# A nanobody against a fungal TUDOR domain protein

The site posed a mixed chemical problem: acidic and basic side chains lay beside aliphatic and aromatic ones, across strands, loops and a helix. A binder covering such a surface has to bury its nonpolar parts while finding partners for the polar groups it takes out of water. The target was the hypervirulence associated protein TUDOR domain-containing protein from Dikarya, possibly a single domain of it.

Target sequence: MPASDSKIEDKHGEPINVGDTVAMKSHGGRQYGEVVDLLTTKEQTDEVGAKNPPKVLYDTQTGHRVWHNPGALVHGTDPTK

Starting nanobody: QVQLQESGGGLVQPGGSLRLSCAASGRILSRYEDSWFRQAPGKEREFVATARWGSGRTFYADSVQGRFTVSRDNAKNTVYLQMNSLKPEDTAVYYCAIGQPGERGPRYQYWGQGTQVTVSS

In silico complex, binder last:
């Protein structure tokens, strides 16, 4: 498998894949959930109003679909780790 | 542009059922979500239910959990809200909306005109 600069990694360098649980701190608490897509092209990020790929698209525990930079995320449900 | 049209509202007795439809025209992106909202007279619009494109996940407000079911027919570009065990407090105009994902939650850019549901004895 060729190495690629497009590899999507969390804050700790762990690869992020669809189906993973990721978390980050949010206003008033934490925001975590299951990854549903990786947005790696400008066309994909434009569809959701984000400026720069890559973004990680995930469904939160509160029922919202959101996106954030991969480097803002950790795996699991506790964003302090 | 996406245009949304709700249908299926009406007058029903308590304990009855109605099925609302939200037909979309135009292209719906697989990363967006369809949600139902409602607004009773003199009240703020409130969230009812969400169906997500792609994942198939659904979410419900506590007040309708177990009584309402959202589903999708992708071939018809249509989202449904099955409302069972209806109560007078469910009386409202029901709106369909499509939300673009954001950093904290969806941004609902497309709204239907609404369909009236009235539950009274």
């Amino acid at each position: 498998m060729p190495a690629s600069d497009s590899k999507i990694e969390d804050k700790h360098g762990e690869p992020i894949n669809v189906g993973d649980t990721v978390a980050m701190k949010s206003h008033g608490g934490r925001q975590y959930g299951e990854v549903v897509d990786l947005l790696t092209t400008k066309e994909q990020t434009d569809e959701v109003g984000a400026k720069n790929p890559p973004k990680v698209l995930y469904d939160t525990q509160t029922g919202h679909r959101v996106w954030h930079n991969p480097g803002a995320l950790v795996h699991g449900t506790d964003p302090t780790k | 542009q996406v245009q949304l049209q709700e249908s299926g509202g009406g007058l029903v007795q308590p304990g009855g059922s109605l099925r609302l439809s939200c037909a979309a025209s135009g292209r719906i992106l697989s990363r967006y979500e369809d949600s139902w909202f409602r607004q009773a007279p003199g009240k703020e619009r409130e969230f009812v239910a969400t169906a997500r494109w792609g994942s198939g996940r659904t979410f419900y407000a506590d007040s309708v959990q177990g009584r309402f079911t959202v589903s999708r027919d992708n071939a018809k570009n249509t989202v449904y809200l099955q409302m069972n065990s209806l109560k007078p407090e469910d009386t409202a105009v029901y709106y369909c909306a499509i939300g673009q994902p954001g950093e904290r939650g969806p941004r609902y850019q497309y709204w239907g005109q609404g369909t009236q549901v009235t539950v009274s004895s």

All structures and binding outcomes here were computed predictions, with nothing measured experimentally. Numbering is sequential along each chain and follows no antibody scheme. Each step was made on, and compared with, the best design so far, called the reference.

## CDR1 and CDR3 across the helix and strands

Step 1 combined Leu29Asn, Gln100Trp, Gly102Glu and Arg104Gln, and was inferior by the score. In the starting nanobody, Leu29 lay against target Glu47, Gln100 hydrogen-bonded to that glutamate's backbone, Gly102 paired backbone to backbone with target Trp67, and Arg104 rested on target His27. The variant could not be placed reliably, and no single replacement could be blamed.

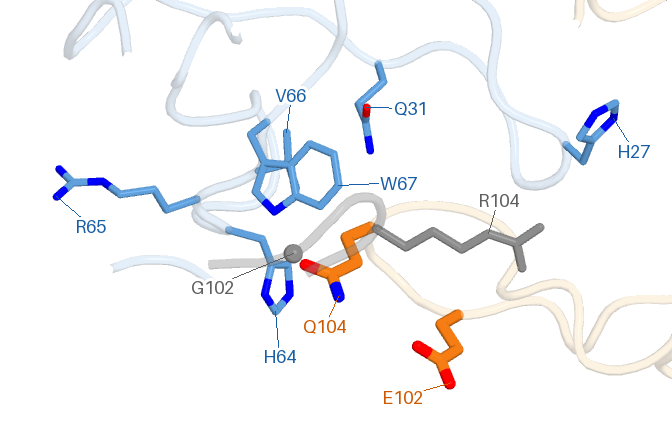
Arg104Gln and Gly102Glu near target His27, Gln31 and Trp67, with old side chains in gray, new ones in orange and target residues in blue. The close-ups each come from a single predicted structure, whose polar contacts are dashed; the description keeps to bonds found in a majority of the models.

Gly102Trp alone, in step 2, was predicted to be harmful. Glycine's backbone hydrogen bond to target Trp67 gave way to an uncertain pose. Such a close approach may require the absence of a side chain, or backbone angles that glycine adopts most easily.

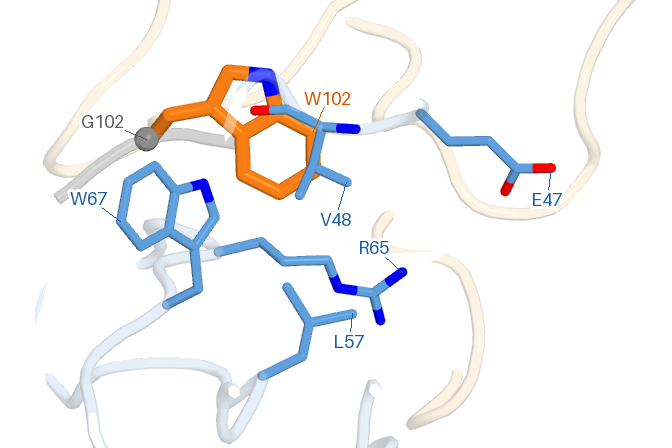
Gly102Trp, overlaid on the reference pose, near target Val48 and Trp67.

Step 3 introduced Arg31Lys, Tyr32Arg, Glu103Val and Gly105Glu, and the score rated it inferior. Binder Arg31 had formed salt bridges with target Asp37 and Glu47 while lying against target Leu39, Gln44, Val48 and Leu57. Lysine keeps the charge but lacks the broad guanidinium that can span two carboxylates. That might have contributed to the unsettled pose, as might replacing Tyr32, which had bonded to the backbone of target Glu47.

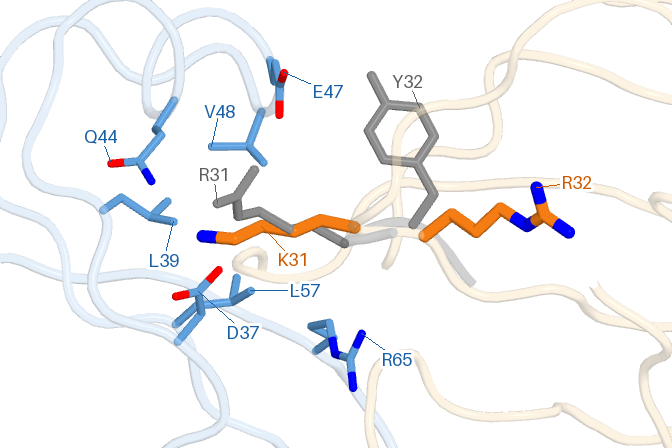
Arg31Lys and Tyr32Arg, overlaid on the reference pose, near target Asp37, Glu47 and Arg65.

## The flank of CDR2

Thr58Ala, step 4, was superior by the score and became the reference. Neither side chain touched the target consistently. Elsewhere, binder Tyr32 settled against target Glu47, while Leu29 lost its contact there and Ser55 lost a hydrogen bond to target Arg65. These shifts did not clearly explain the gain.

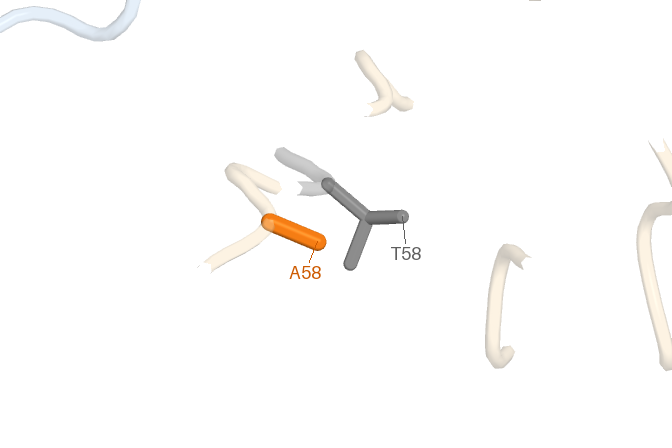
Thr58Ala, with no target residue near enough to draw.

## The aliphatic patch and its polar surroundings

In step 5, Pro101Asp was predicted to be very harmful. The CDR3 proline had nestled against target Val48, Leu57 and Arg65, with its backbone bonded to target Trp67, whereas the variant had no dependable pose. Aspartate probably put charge on a largely nonpolar patch and removed the ring's restraint on the loop.

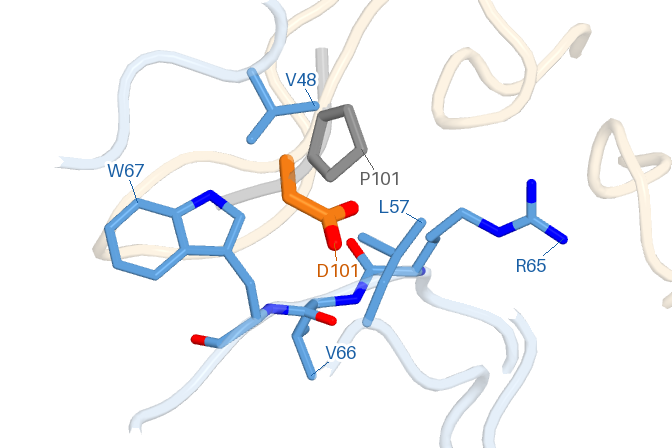
Pro101Asp, overlaid on the reference pose, near target Val48, Leu57 and Arg65.

Step 6 paired Tyr32Ser with Arg52Asp and came out far inferior by the score. Binder Tyr32 had both touched and hydrogen-bonded to target Glu47, and Arg52 had leaned on target Asp59 and Gly63. No convincing complex emerged, perhaps through lost aromatic surface, repulsion between the new aspartate and target Asp59, or both.

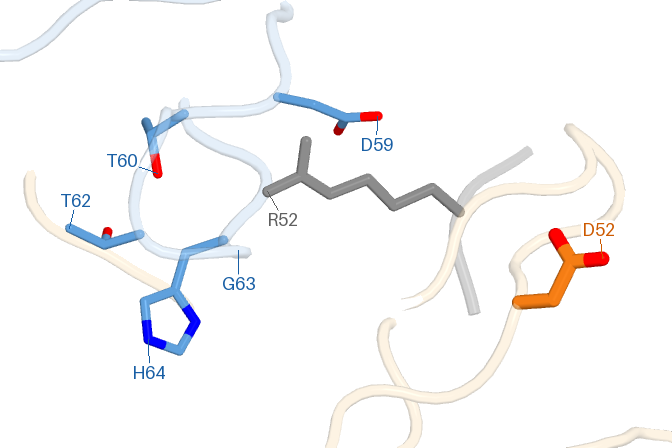
Arg52Asp near target Asp59, Gly63 and His64.

Arg31Tyr and Pro106Tyr together, step 7, were predicted to be harmful. Tyrosine could not reproduce Arg31's salt bridges to target Asp37 and Glu47, and a much larger ring replaced the proline that had rested on target His64. Either change could account for the uncertain placement.

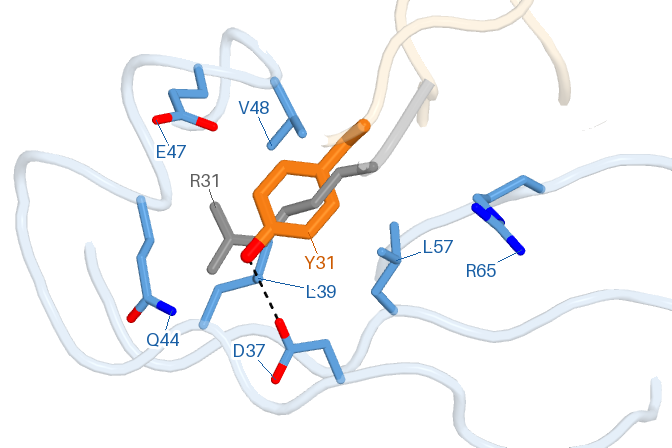
Arg31Tyr near target Asp37, Leu39 and Glu47.

With Trp53Ala, Pro101Glu, Glu103Thr and Arg104Lys, step 8 was much inferior by the score. Binder Trp53 and Arg104 had only grazed the target, while Glu103 had lain on target Trp67 and His68 and bonded through its backbone to target Gln31 and His68. The new pose was unreliable. An acid at binder position 101 was a plausible cause, given step 5.

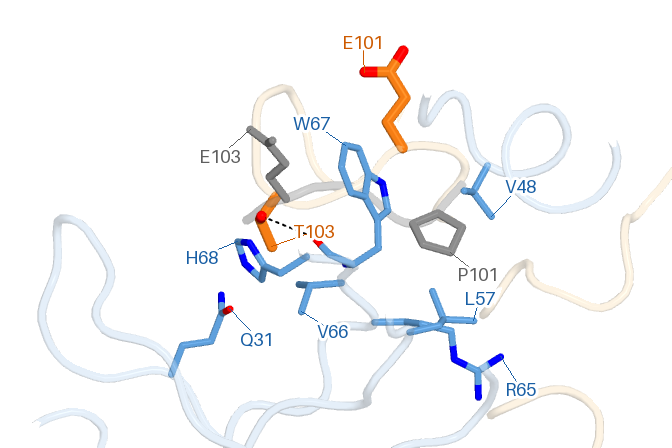
Glu103Thr and Pro101Glu near target Val48, Leu57, Trp67 and His68.

Step 9, Ala58Thr with Arg107Ser, was inferior by the score. Neither position held a lasting target contact before or after. Undoing step 4 may have been enough to explain the result, so the effect of Ser107 remained unknown.

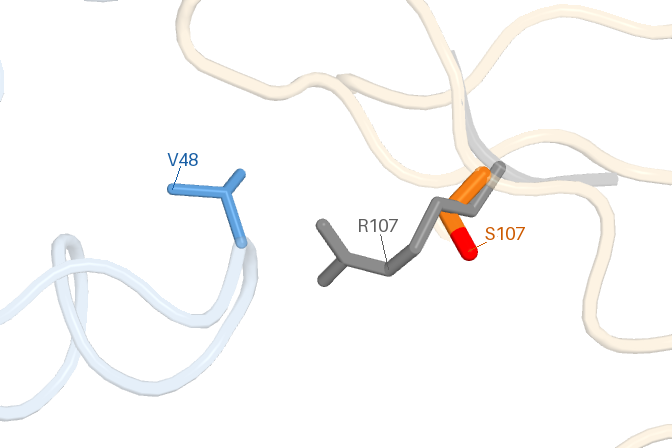
Arg107Ser, with target Val48 drawn.

Step 10 brought in Arg31Phe and Gly102Asp, a pair predicted to be strongly harmful. Phenylalanine offered no charge to target Asp37 and Glu47, and aspartate added a side chain where glycine had met the backbone of target Trp67. The variant found no settled position, and the two effects could not be separated.

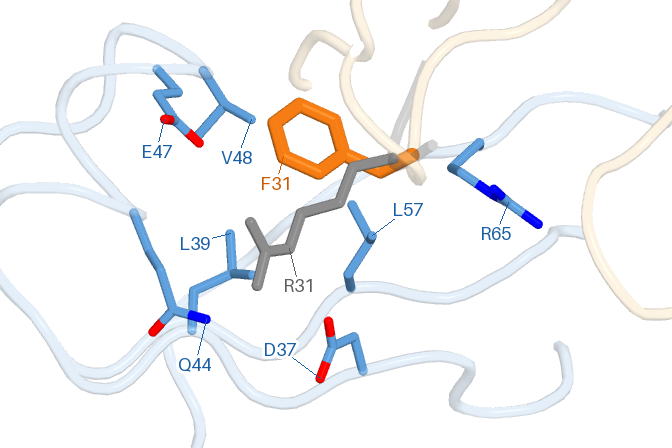
Arg31Phe near target Asp37, Glu47 and Leu57.

Gly102Leu, step 11, proved far inferior by the score. Once more, the backbone pairing with target Trp67 gave way to a doubtful pose. Since leucine fared no better than the larger tryptophan, the position seemed to need glycine itself.

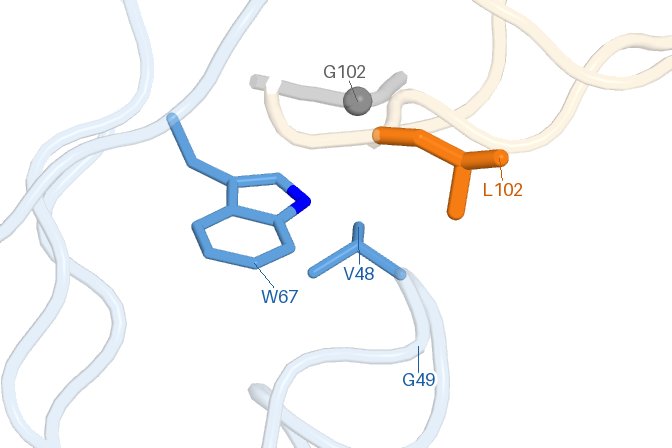
Gly102Leu near target Val48, Gly49 and Trp67.

## Along the target strand from Gly63 to His68

Step 12 combined Glu33Gln, Gln100Arg, Arg104Tyr and Arg107Asp. It was far superior by the score, and all four replacements entered the reference. Binder Glu33 had hydrogen-bonded to the backbone of target Arg65. Gln33 kept that bond, added one to the backbone of target Gly63, and fitted against target His64 and Arg65. An amide can donate hydrogen bonds as well as accept them, which plausibly suited an exposed strand better than a carboxylate did.

Binder Arg100 gave up glutamine's bond to the backbone of target Glu47 and lay along target Val48 and Gly49. Tyr104 only skimmed the target, Asp107 had no stable partner, and the backbone of binder Tyr32 gained a bond to target Arg65. Gln33 showed the clearest gain in contacts, but its contribution was not isolated.

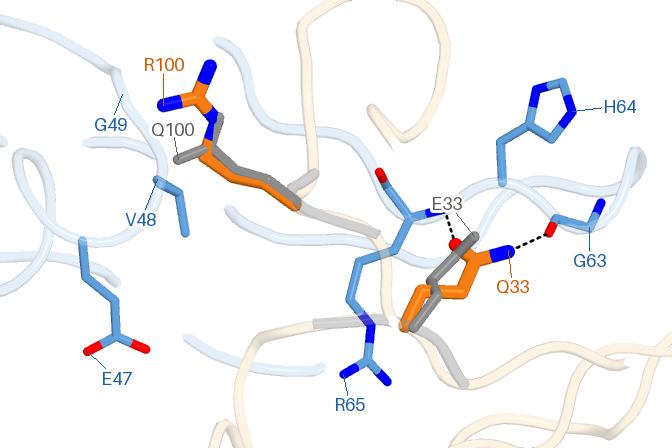
Glu33Gln and Gln100Arg near target Val48, Gly49, Gly63, His64 and Arg65.

Gly56Asp and Tyr104Glu, step 13, were predicted to be helpful, and both were carried forward. Glu104 made a backbone hydrogen bond to target His64 that tyrosine had lacked. Asp56 held no regular contact, where glycine had brushed target Asp59. Binder Arg31 gained packing against target Glu47, while the backbones of binder Ser30 and Tyr32 lost bonds to target Arg65. A better-seated CDR3 was one possible explanation.

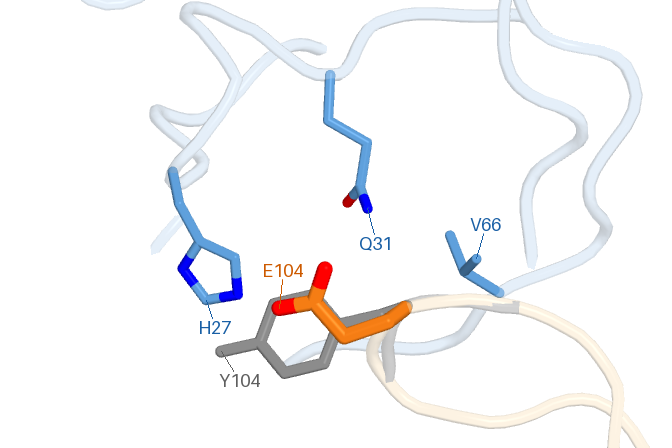
Tyr104Glu near target His27, Gln31 and Val66.

Step 14, Trp53Leu, was far inferior by the score. The tryptophan's backbone had bonded to target Arg65, which leucine hardly reached. Binder Arg31 also lost its backbone bond to that arginine, and Gln33 lost its hold on target Gly63 and His64. New contacts from binder Ser30 and Pro101 did not compensate. The indole may therefore have supported the shape of the neighbouring loops.

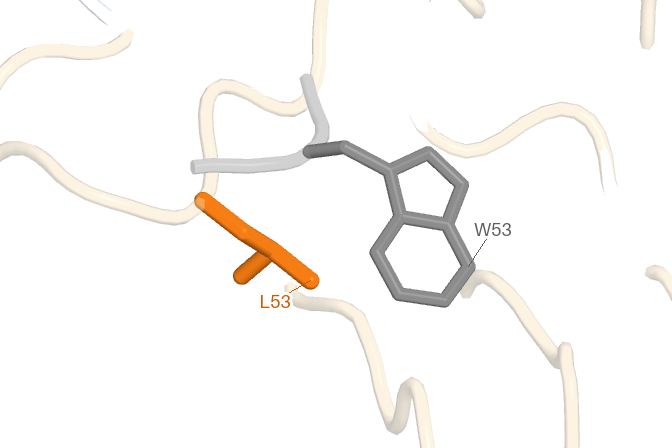
Trp53Leu, with the old binder overlaid on the new pose and no target residue near enough to draw.

In step 15, the set of Arg31Asn, Arg100Gln, Pro101Gly and Glu103Gln was predicted to be very harmful. It removed both the salt bridges to target Asp37 and Glu47 and the proline ring on target Val48 and Leu57, leaving no trustworthy pose. Those losses seemed the likeliest causes, although the other two replacements could have contributed.

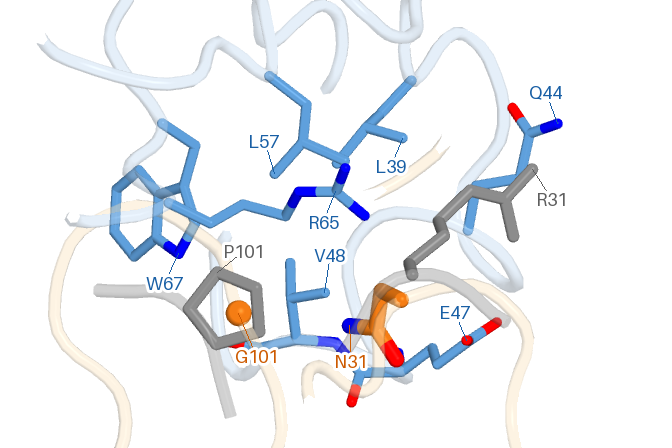
Arg31Asn and Pro101Gly, overlaid on the reference pose, near target Glu47, Val48 and Leu57.

Gly105Tyr left step 16 far inferior by the score. The glycine had made only glancing contact with target His64, Arg65 and Val66, yet the variant could not be positioned with confidence. A bulky aromatic ring may have crowded the strand or distorted CDR3.

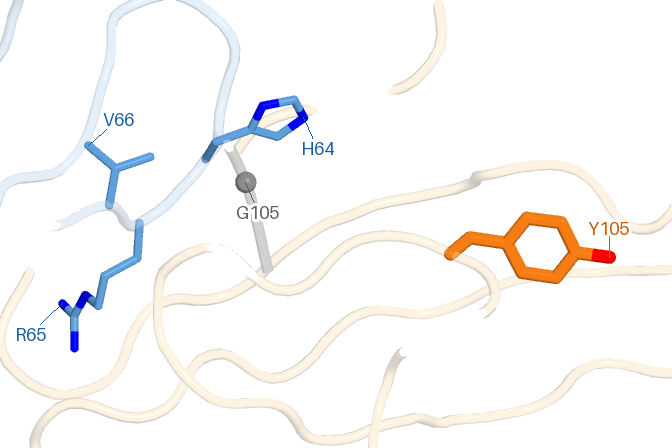
Gly105Tyr, overlaid on the reference pose, near target His64, Arg65 and Val66.

Step 17 made the replacements Arg57Leu, Phe59Tyr, Arg100Ile and Gly105Leu, and was predicted to be harmful. Leu57 lost arginine's salt bridge to target Glu34, while Tyr59 sat on target Thr62 and Gly63 as phenylalanine had. Ile100 touched target Val48 but no longer Gly49. Leu105 found room against target His64, although binder Glu104 lost its bond to that histidine, and binder Leu29 returned to target Glu47. The lost polar contacts may have outweighed the added packing.

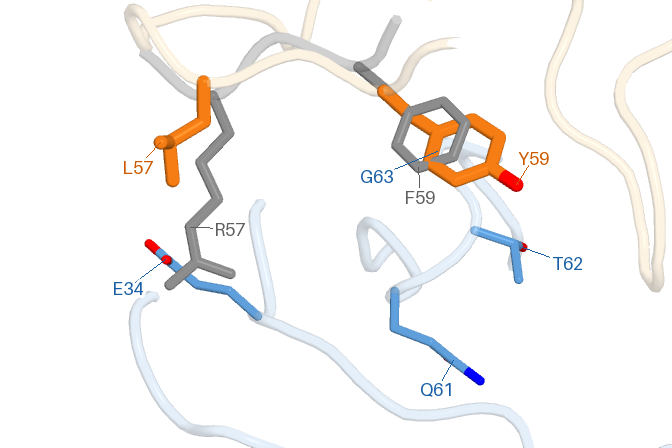
Phe59Tyr and Arg57Leu near target Glu34, Thr62 and Gly63.

## The whole interface

The best design was the reference from step 13, which was far superior to the start by the score and had a confidently predicted interface. It differed from the start by Glu33Gln, Gly56Asp, Thr58Ala, Gln100Arg, Arg104Glu and Arg107Asp.

Final nanobody: QVQLQESGGGLVQPGGSLRLSCAASGRILSRYQDSWFRQAPGKEREFVATARWGSDRAFYADSVQGRFTVSRDNAKNTVYLQMNSLKPEDTAVYYCAIGRPGEEGPDYQYWGQGTQVTVSS

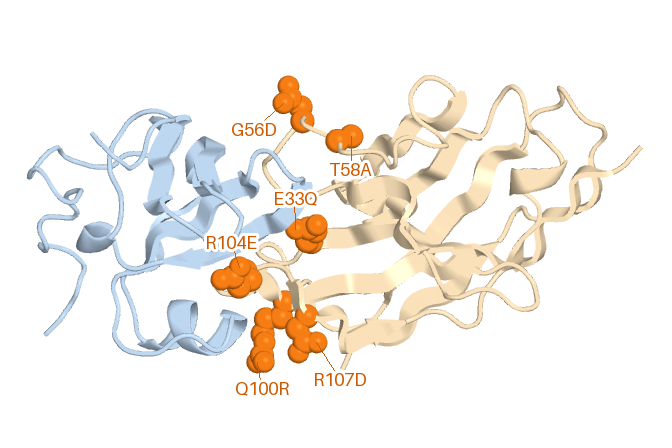
The final complex, with the target in pale blue, the binder in pale orange and the side chains that differ from the start as orange spheres.

The predictions favored a binder with arginine at 31, bridging target Asp37 and Glu47, and a compact proline at 101 on target Val48 and Leu57. Binder Gly102 paired with the backbone of target Trp67, and Glu103 continued along the strand to target His68. The best combination also placed an amide at binder position 33 against the target's backbone, and arginines at 52 and 57 opposite target Asp59 and Glu34. Tryptophan at 53, alanine at 58 and glycine at 105 were preferred despite little direct packing on the target.

The same predictions argued against any side chain at binder position 102, an acid at 101, leucine at 53 and tyrosine at 105. Every design that gave up Arg31, Arg52 or Arg57 also fared worse, although those replacements always came with others.